Biochemist: The target is a CoA-binding protein from Bacteriovoracaceae, possibly just one domain of it: MKVVVFGYSENPERYSNMAANLLHDYKHEVVTINPRQEEELKKINTTFHTLTLYVNPQISDKYQDLLLSSKPKRVIFNPGTENPALEKKFEAQGAEVVIGCTLVMLRTQQFD

The starting nanobody, numbered sequentially along its chain, is: EVQLVESGGGLVQAGGSLRLSCVASGITISNRYMAWYRQPPGNERDWVATIILDLLMYADSVKGRFTVSRDNAKNTLYLQMNSLEPEDTATYYCWDALKKIWGQGTLVTVSS

Predicted complex (target, then binder):
Amino acid sequence: MKVVVFGYSENPERYSNMAANLLHDYKHEVVTINPRQEEELKKINTTFHTLTLYVNPQISDKYQDLLLSSKPKRVIFNPGTENPALEKKFEAQGAEVVIGCTLVMLRTQQFD
Amino acid sequence: EVQLVESGGGLVQAGGSLRLSCVASGITISNRYMAWYRQPPGNERDWVATIILDLLMYADSVKGRFTVSRDNAKNTLYLQMNSLEPEDTATYYCWDALKKIWGQGTLVTVSS
Repeated sequence: MKVVVFGYSENPERYSNMAANLLHDYKHEVVTINPRQEEELKKINTTFHTLTLYVNPQISDKYQDLLLSSKPKRVIFNPGTENPALEKKFEAQGAEVVIGCTLVMLRTQQFD
Repeated sequence: EVQLVESGGGLVQAGGSLRLSCVASGITISNRYMAWYRQPPGNERDWVATIILDLLMYADSVKGRFTVSRDNAKNTLYLQMNSLEPEDTATYYCWDALKKIWGQGTLVTVSS
């Protein structure tokens, strides 16, 4: 499926980098967005299934209108990214909200 | 009836170490998604570390200094904190993701 990794880092020691690589290894189409690179934000203007968040709540609050407007079918809040207010807003849109870990979901075959 | 009880906090000088404990009742902690958070005085609660299955994840500010672990026989989650800095001063909370339950917290004060 097509997956947006919001909060991507090119540093291979970061969990968002590991997640993007593992998603690709499992044959998913991956769109990576580093929100510090403002030109990358427009990459979210595509049809995709899953949004996986790798930003702290202060950053997901800053971009909440962008994230909500992308209308994902599923949103994964990885460790350290939990944002109860935003979780409820995605649920109100009809998205599946997962409090989880993309790496664990892939390794345990729970992602699909 | 699910309870998480933190202990082991106290006053310690910079450079020192503490081990926090979180004793769980009403759940079995094996393989569960559990985490440590901390709330510095006058600030919001910040993520510190997560354990899911055997995967350990850490906030950048504590990597290399803190270690999360669990003892299934004692149904206890641990946070080993080494090389403590005054910025680590906070109330530390244990959290269970599935039940969304917090402990009452244990205060750690690091003096310079």

Structural biologist: All structures and outcomes here come from computation and interface scores, not from experiment.

Biochemist: The first variant is L55->F/K100->R. The binder's L55, in CDR2, rests against target V104, while K100, in CDR3, has no steady partner. What happens?

Structural biologist: It is predicted to bind better and becomes the reference. F55 touches both V104 and R107, and R100 forms a salt bridge with target E87. Binder M57 also gains contact with C101, and K63 a hydrogen bond to E13's backbone. The broader ring and the new charge pair could each help.

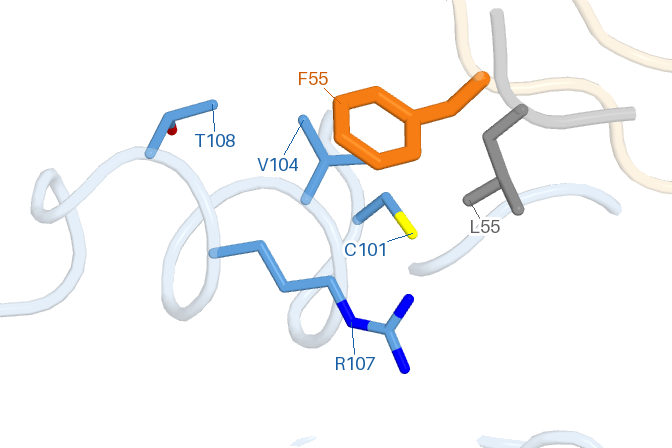
L55->F beside target C101, V104, R107 and T108, with the old side chain gray, the new one orange and target residues blue. These views use one predicted model apiece and draw its polar contacts as dashes; the text counts only contacts that most of the models share.

Biochemist: What about T28->I/L98->E? Neither binder position, in CDR1 and CDR3 respectively, touches the target consistently.

Structural biologist: This variant is superior by the score, so the reference now carries all four swaps. I28 and E98 make no steady contact either, leaving the gain unexplained.

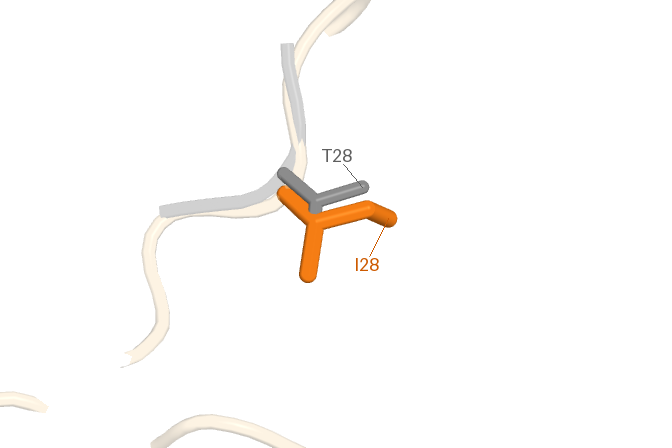
T28->I, with no target residue near enough to be drawn.

Biochemist: Next is Y33->G/A97->E. Binder Y33, in CDR1, hydrogen-bonds to target E82 and lies against I99 and G100. A97, in CDR3, grazes I99.

Structural biologist: Predicted binding is far worse, and no reliable pose emerges. Glycine gives up both ring and hydroxyl, while glutamate puts a charge near a hydrophobic side chain. Either could be responsible.

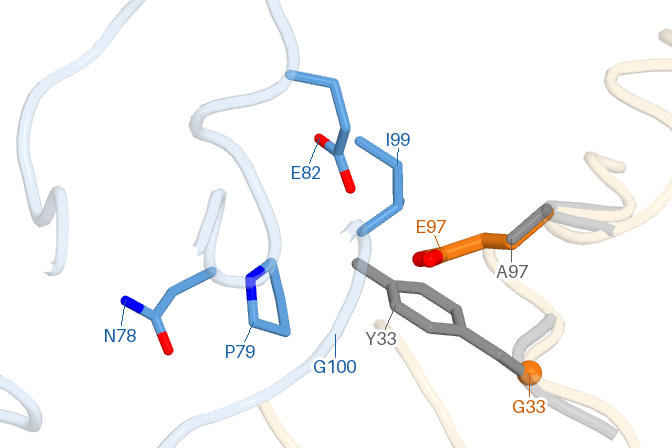
Y33->G/A97->E laid onto the reference pose, with target N78, P79, E82, I99 and G100.

Biochemist: And F55->E/Y58->W? Binder F55 covers V104 and R107, and Y58, also in CDR2, makes a backbone hydrogen bond with target Y15.

Structural biologist: The pair is predicted to diminish binding. E55 still touches V104 and forms a salt bridge with R107, and W58 keeps the backbone bond. An exposed charge pair may not repay the loss of the ring, though the tryptophan could also cost something.

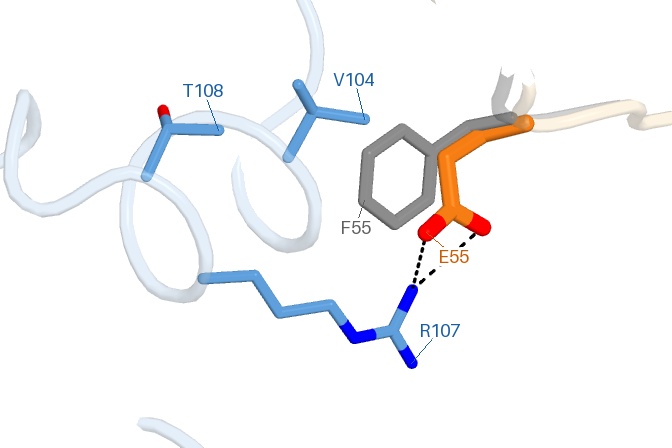
F55->E near target V104, R107 and T108.

Biochemist: F55->D/M57->N changes that ring again, together with the CDR2 methionine that touches target Y15, P79 and C101.

Structural biologist: It is far inferior by the score, and the model cannot place the binder confidently. Two short polar side chains probably cover this largely nonpolar surface poorly.

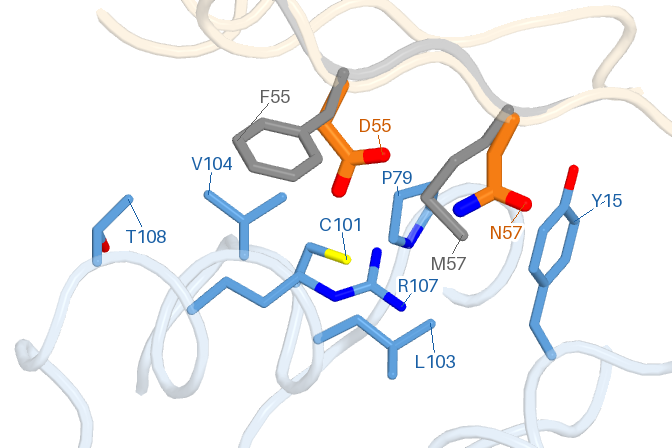
F55->D/M57->N laid onto the reference pose, with target Y15, P79, C101, L103, V104, R107 and T108.

Biochemist: How does Y33->I/R100->H fare? It replaces the binder's partners for two target glutamates, E82 and E87.

Structural biologist: It is predicted to bind much worse. I33 only brushes I99 and G100, and H100 only brushes E87 and I99, although binder I52 gains contact with C101. Losing both polar links is the likely cause: isoleucine cannot donate a side-chain hydrogen bond, and histidine is shorter than arginine and usually neutral.

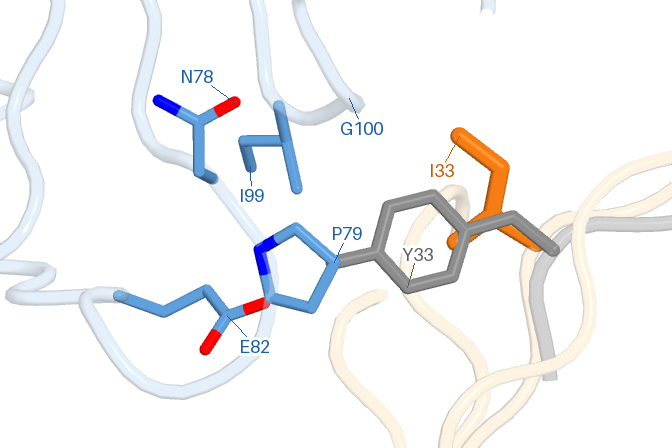
Y33->I among target N78, P79, E82, I99 and G100.

Biochemist: Consider L53->D/A97->W. Binder L53, in CDR2, lightly touches V104 and T108 on a target helix, and A97 sits just beside I99.

Structural biologist: These swaps are predicted to diminish binding sharply, leaving no trustworthy pose. Tryptophan may not fit where alanine does, or aspartate may be unwelcome near V104.

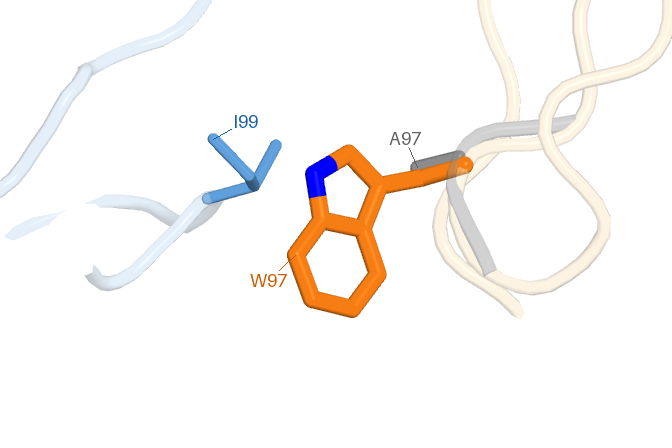
A97->W laid onto the reference pose, beside target I99.

Biochemist: Y33->H/L53->P revisits the tyrosine bonded to E82 and the leucine skimming that helix.

Structural biologist: By the score, it is much inferior. H33 stays against I99 and G100 but lacks the E82 bond, and P53 has no steady contact. Binder F55 trades R107 for C101 and L103. Histidine may be too short to reach E82, and proline may reshape CDR2.

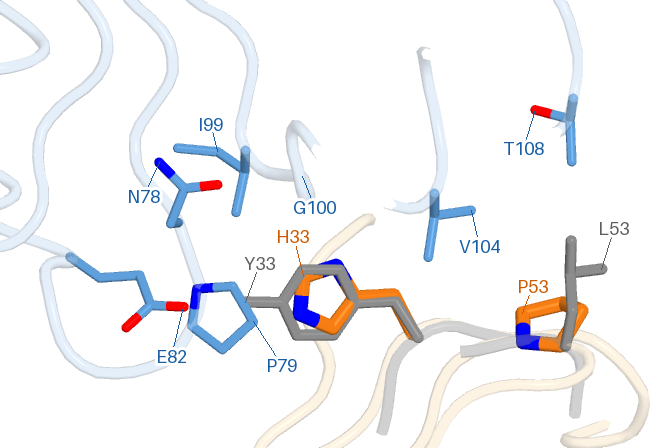
Y33->H/L53->P with target N78, P79, E82, I99, G100, V104 and T108.

Biochemist: What of I52->M/L56->I, both in CDR2? I52 leans on target V104, and L56 just reaches Y15.

Structural biologist: The variant is predicted to bind far worse. Yet M52 keeps V104 and adds C101, and I56 still grazes Y15. The contacts do not account for the drop.

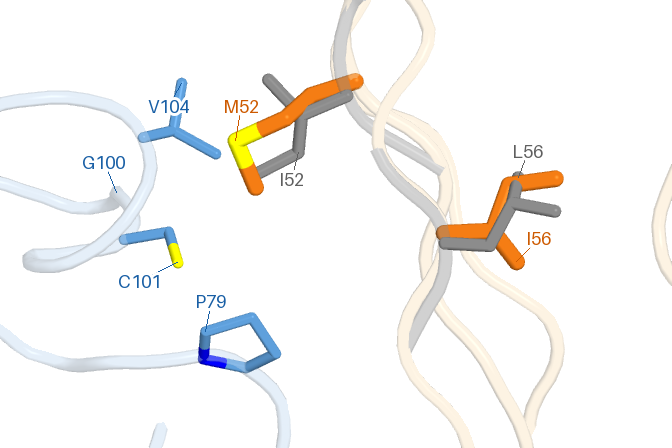
I52->M/L56->I with target P79, G100, C101 and V104.

Biochemist: A97->F/R100->K alters the CDR3 alanine next to target I99 and the arginine paired with E87.

Structural biologist: Predicted binding falls steeply, with no dependable pose. The starting design has a pose with K100, so I suspect crowding by phenylalanine, though losing the arginine may contribute.

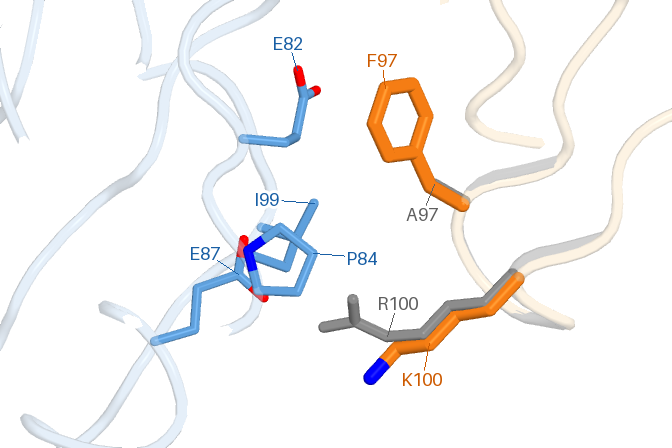
A97->F/R100->K laid onto the reference pose, with target E82, P84, E87 and I99.

Biochemist: Now Y33->F/W95->N. Both binder residues meet target E82, Y33 through a hydrogen bond and W95, in CDR3, through packing.

Structural biologist: It is far inferior by the score, and its placement is uncertain. Removing the hydroxyl and the large indole together probably strips away much of the support around E82.

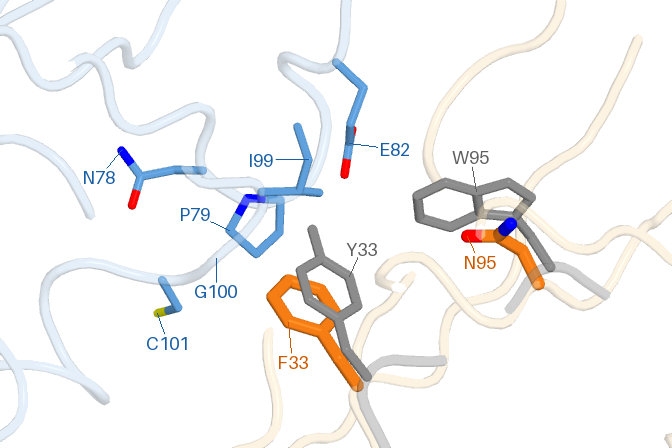
Y33->F/W95->N with target N78, P79, E82, I99, G100 and C101.

Biochemist: Y33->L/F55->L puts leucine in place of two binder rings, one by E82, I99 and G100, the other on V104 and R107.

Structural biologist: That is predicted to diminish binding greatly. L33 keeps only G100, while L55 touches L103 and V104 but not R107. Binder L53 settles onto V104, M57 loses C101, and framework E44 loses its hydrogen bond to target Q58. The smaller side chains seem to let the interface shift.

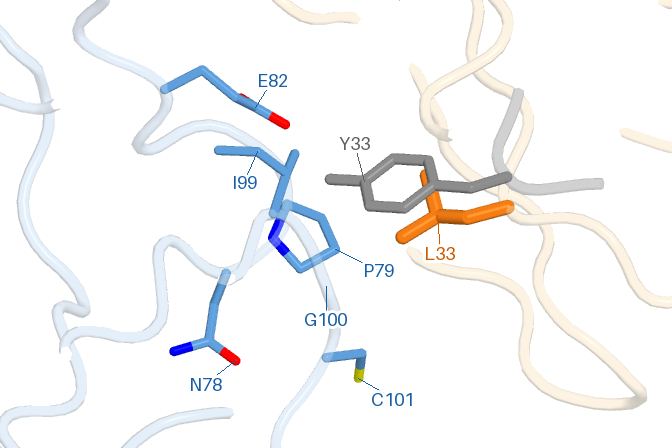
Y33->L among target N78, P79, E82, I99, G100 and C101.

Biochemist: And T50->L/A97->S? Binder T50, in CDR2, sits against target P79, and A97 has its faint contact with I99.

Structural biologist: It is predicted to bind much worse, without a convincing pose. Serine is only a little larger than alanine, so leucine crowding P79 is plausible, but every variant that changes A97 has lost its pose.

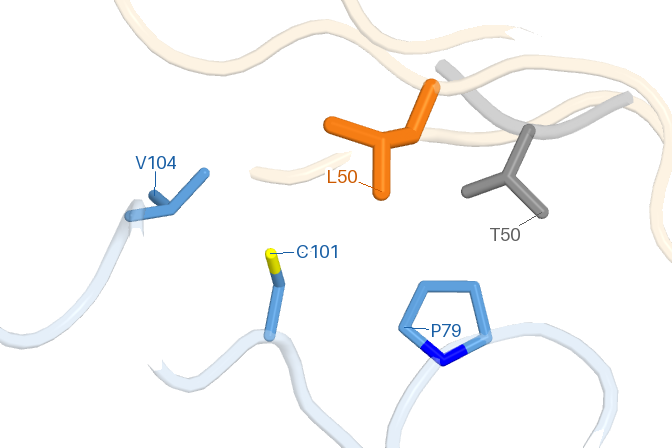
T50->L near target P79, C101 and V104.

Biochemist: Y33->F/Y58->W changes the binder tyrosines that hydrogen-bond to target E82 and Y15.

Structural biologist: The score makes it far inferior. F33 retains I99 and G100, and W58 retains the backbone bond, but the E82 bond is gone. Y58->W also appears in the milder loss with F55->E, which points toward the missing hydroxyl without proving it.

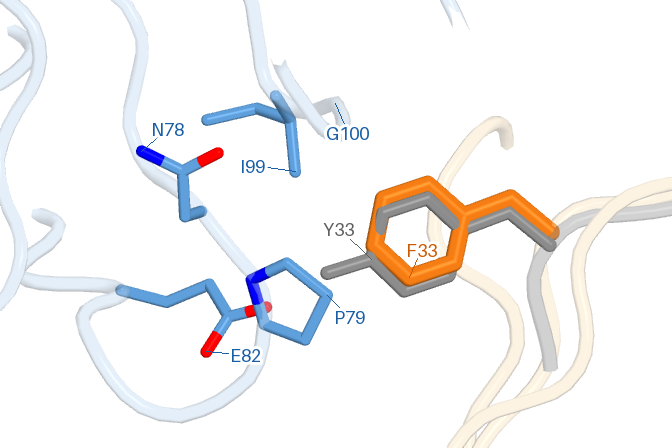
Y33->F with target N78, P79, E82, I99 and G100.

Biochemist: What about T50->V/F55->Y? One binder position loses a hydroxyl beside P79, and the other gains one over V104 and R107.

Structural biologist: Binding is predicted to be far worse. Both new residues keep the old partners, and framework W47 adds contact with target Y15, so the contacts offer no explanation.

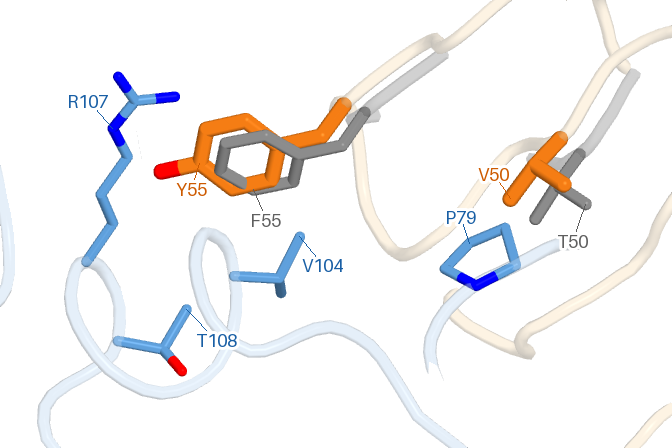
T50->V/F55->Y with target P79, V104, R107 and T108.

Biochemist: F55->L/Y58->F restores the original leucine at the V104 and R107 site and trims the tyrosine that has a backbone bond with Y15.

Structural biologist: It is much inferior by the score. F58 preserves that bond, while L55 holds V104 but misses R107. This fits a benefit from phenylalanine's broad face, though Y58's hydroxyl could matter too.

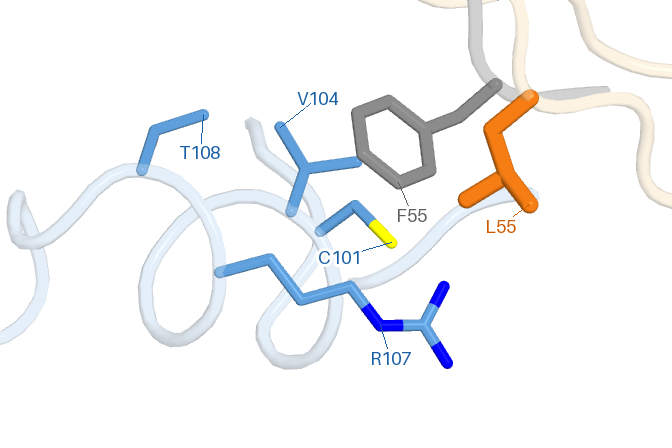
F55->L beside target C101, V104, R107 and T108.

Biochemist: Then Y33->E/E98->T, changing the binder's E82 partner and a CDR3 residue with no steady contact.

Structural biologist: A large loss of binding is predicted, and no pose is credible. E33 would probably repel target E82. The change at 98 also undoes part of an earlier, unexplained gain.

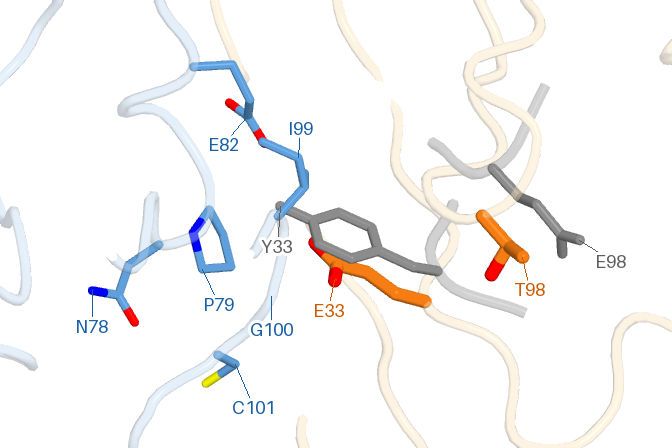
Y33->E/E98->T with target N78, P79, E82, I99, G100 and C101.

Biochemist: Y33->K/F55->Y puts a positive charge in place of the tyrosine bonded to E82 and adds a hydroxyl to the ring on V104 and R107.

Structural biologist: This variant is predicted to bind far worse. K33 touches only G100 and forms no salt bridge with E82, while Y55 keeps both partners. A flexible lysine apparently cannot stand in for the ring and hydroxyl, although Y55 also features in another large loss.

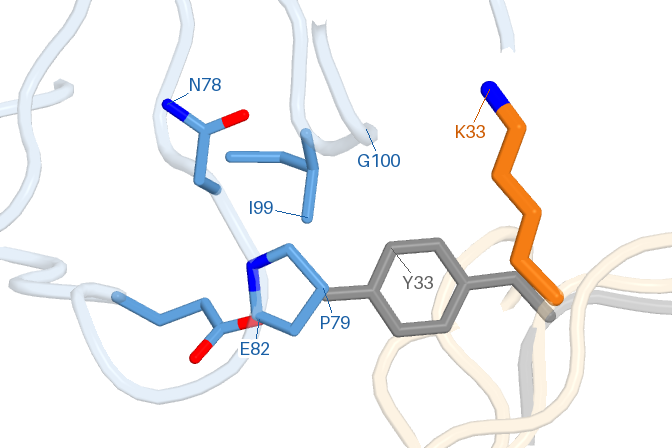
Y33->K among target N78, P79, E82, I99 and G100.

Biochemist: Which design is best overall?

Structural biologist: The reference carrying T28->I/L55->F/L98->E/K100->R, which has a confidently modelled interface and is far superior to the start by the score: EVQLVESGGGLVQAGGSLRLSCVASGIIISNRYMAWYRQPPGNERDWVATIILDFLMYADSVKGRFTVSRDNAKNTLYLQMNSLEPEDTATYYCWDAEKRIWGQGTLVTVSS

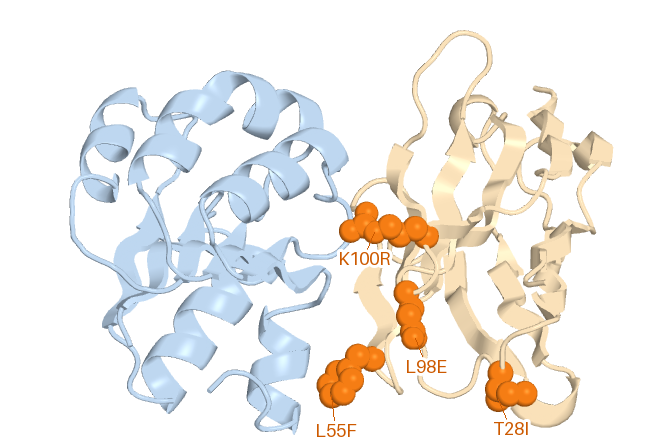
The whole final complex, with the target pale blue, the binder pale orange and side chains that differ from the start as orange spheres.

Biochemist: So what does this target want from a binder?

Structural biologist: The predictions favor nonpolar packing supported by well-placed polar links. Target E82 takes hydrogen bonds from binder Y33 and framework Y37, with W95 packed against it. Tyrosine at 33 supplies both a hydroxyl and a ring for I99 and G100, and every variant replacing it scores far lower.

Binder W47, T50, I52 and M57 cover the patch formed by target Y15, P79, G80, C101 and V104, while phenylalanine at 55 spans V104 and R107. Around these, binder R100 pairs with E87 and D60 with R14, and hydrogen bonds join binder E44 to target Q58, K63 to E13 and Y58 to Y15. I28 and E98 are worth keeping, though their role is unclear.

The predictions argue against acidic or short polar residues at 55 and 57, against shrinking W95, and against enlarging A97 or T50. Even conservative swaps in CDR2 can score poorly with their contacts intact. All the swaps come in pairs, so each single-position preference remains an inference.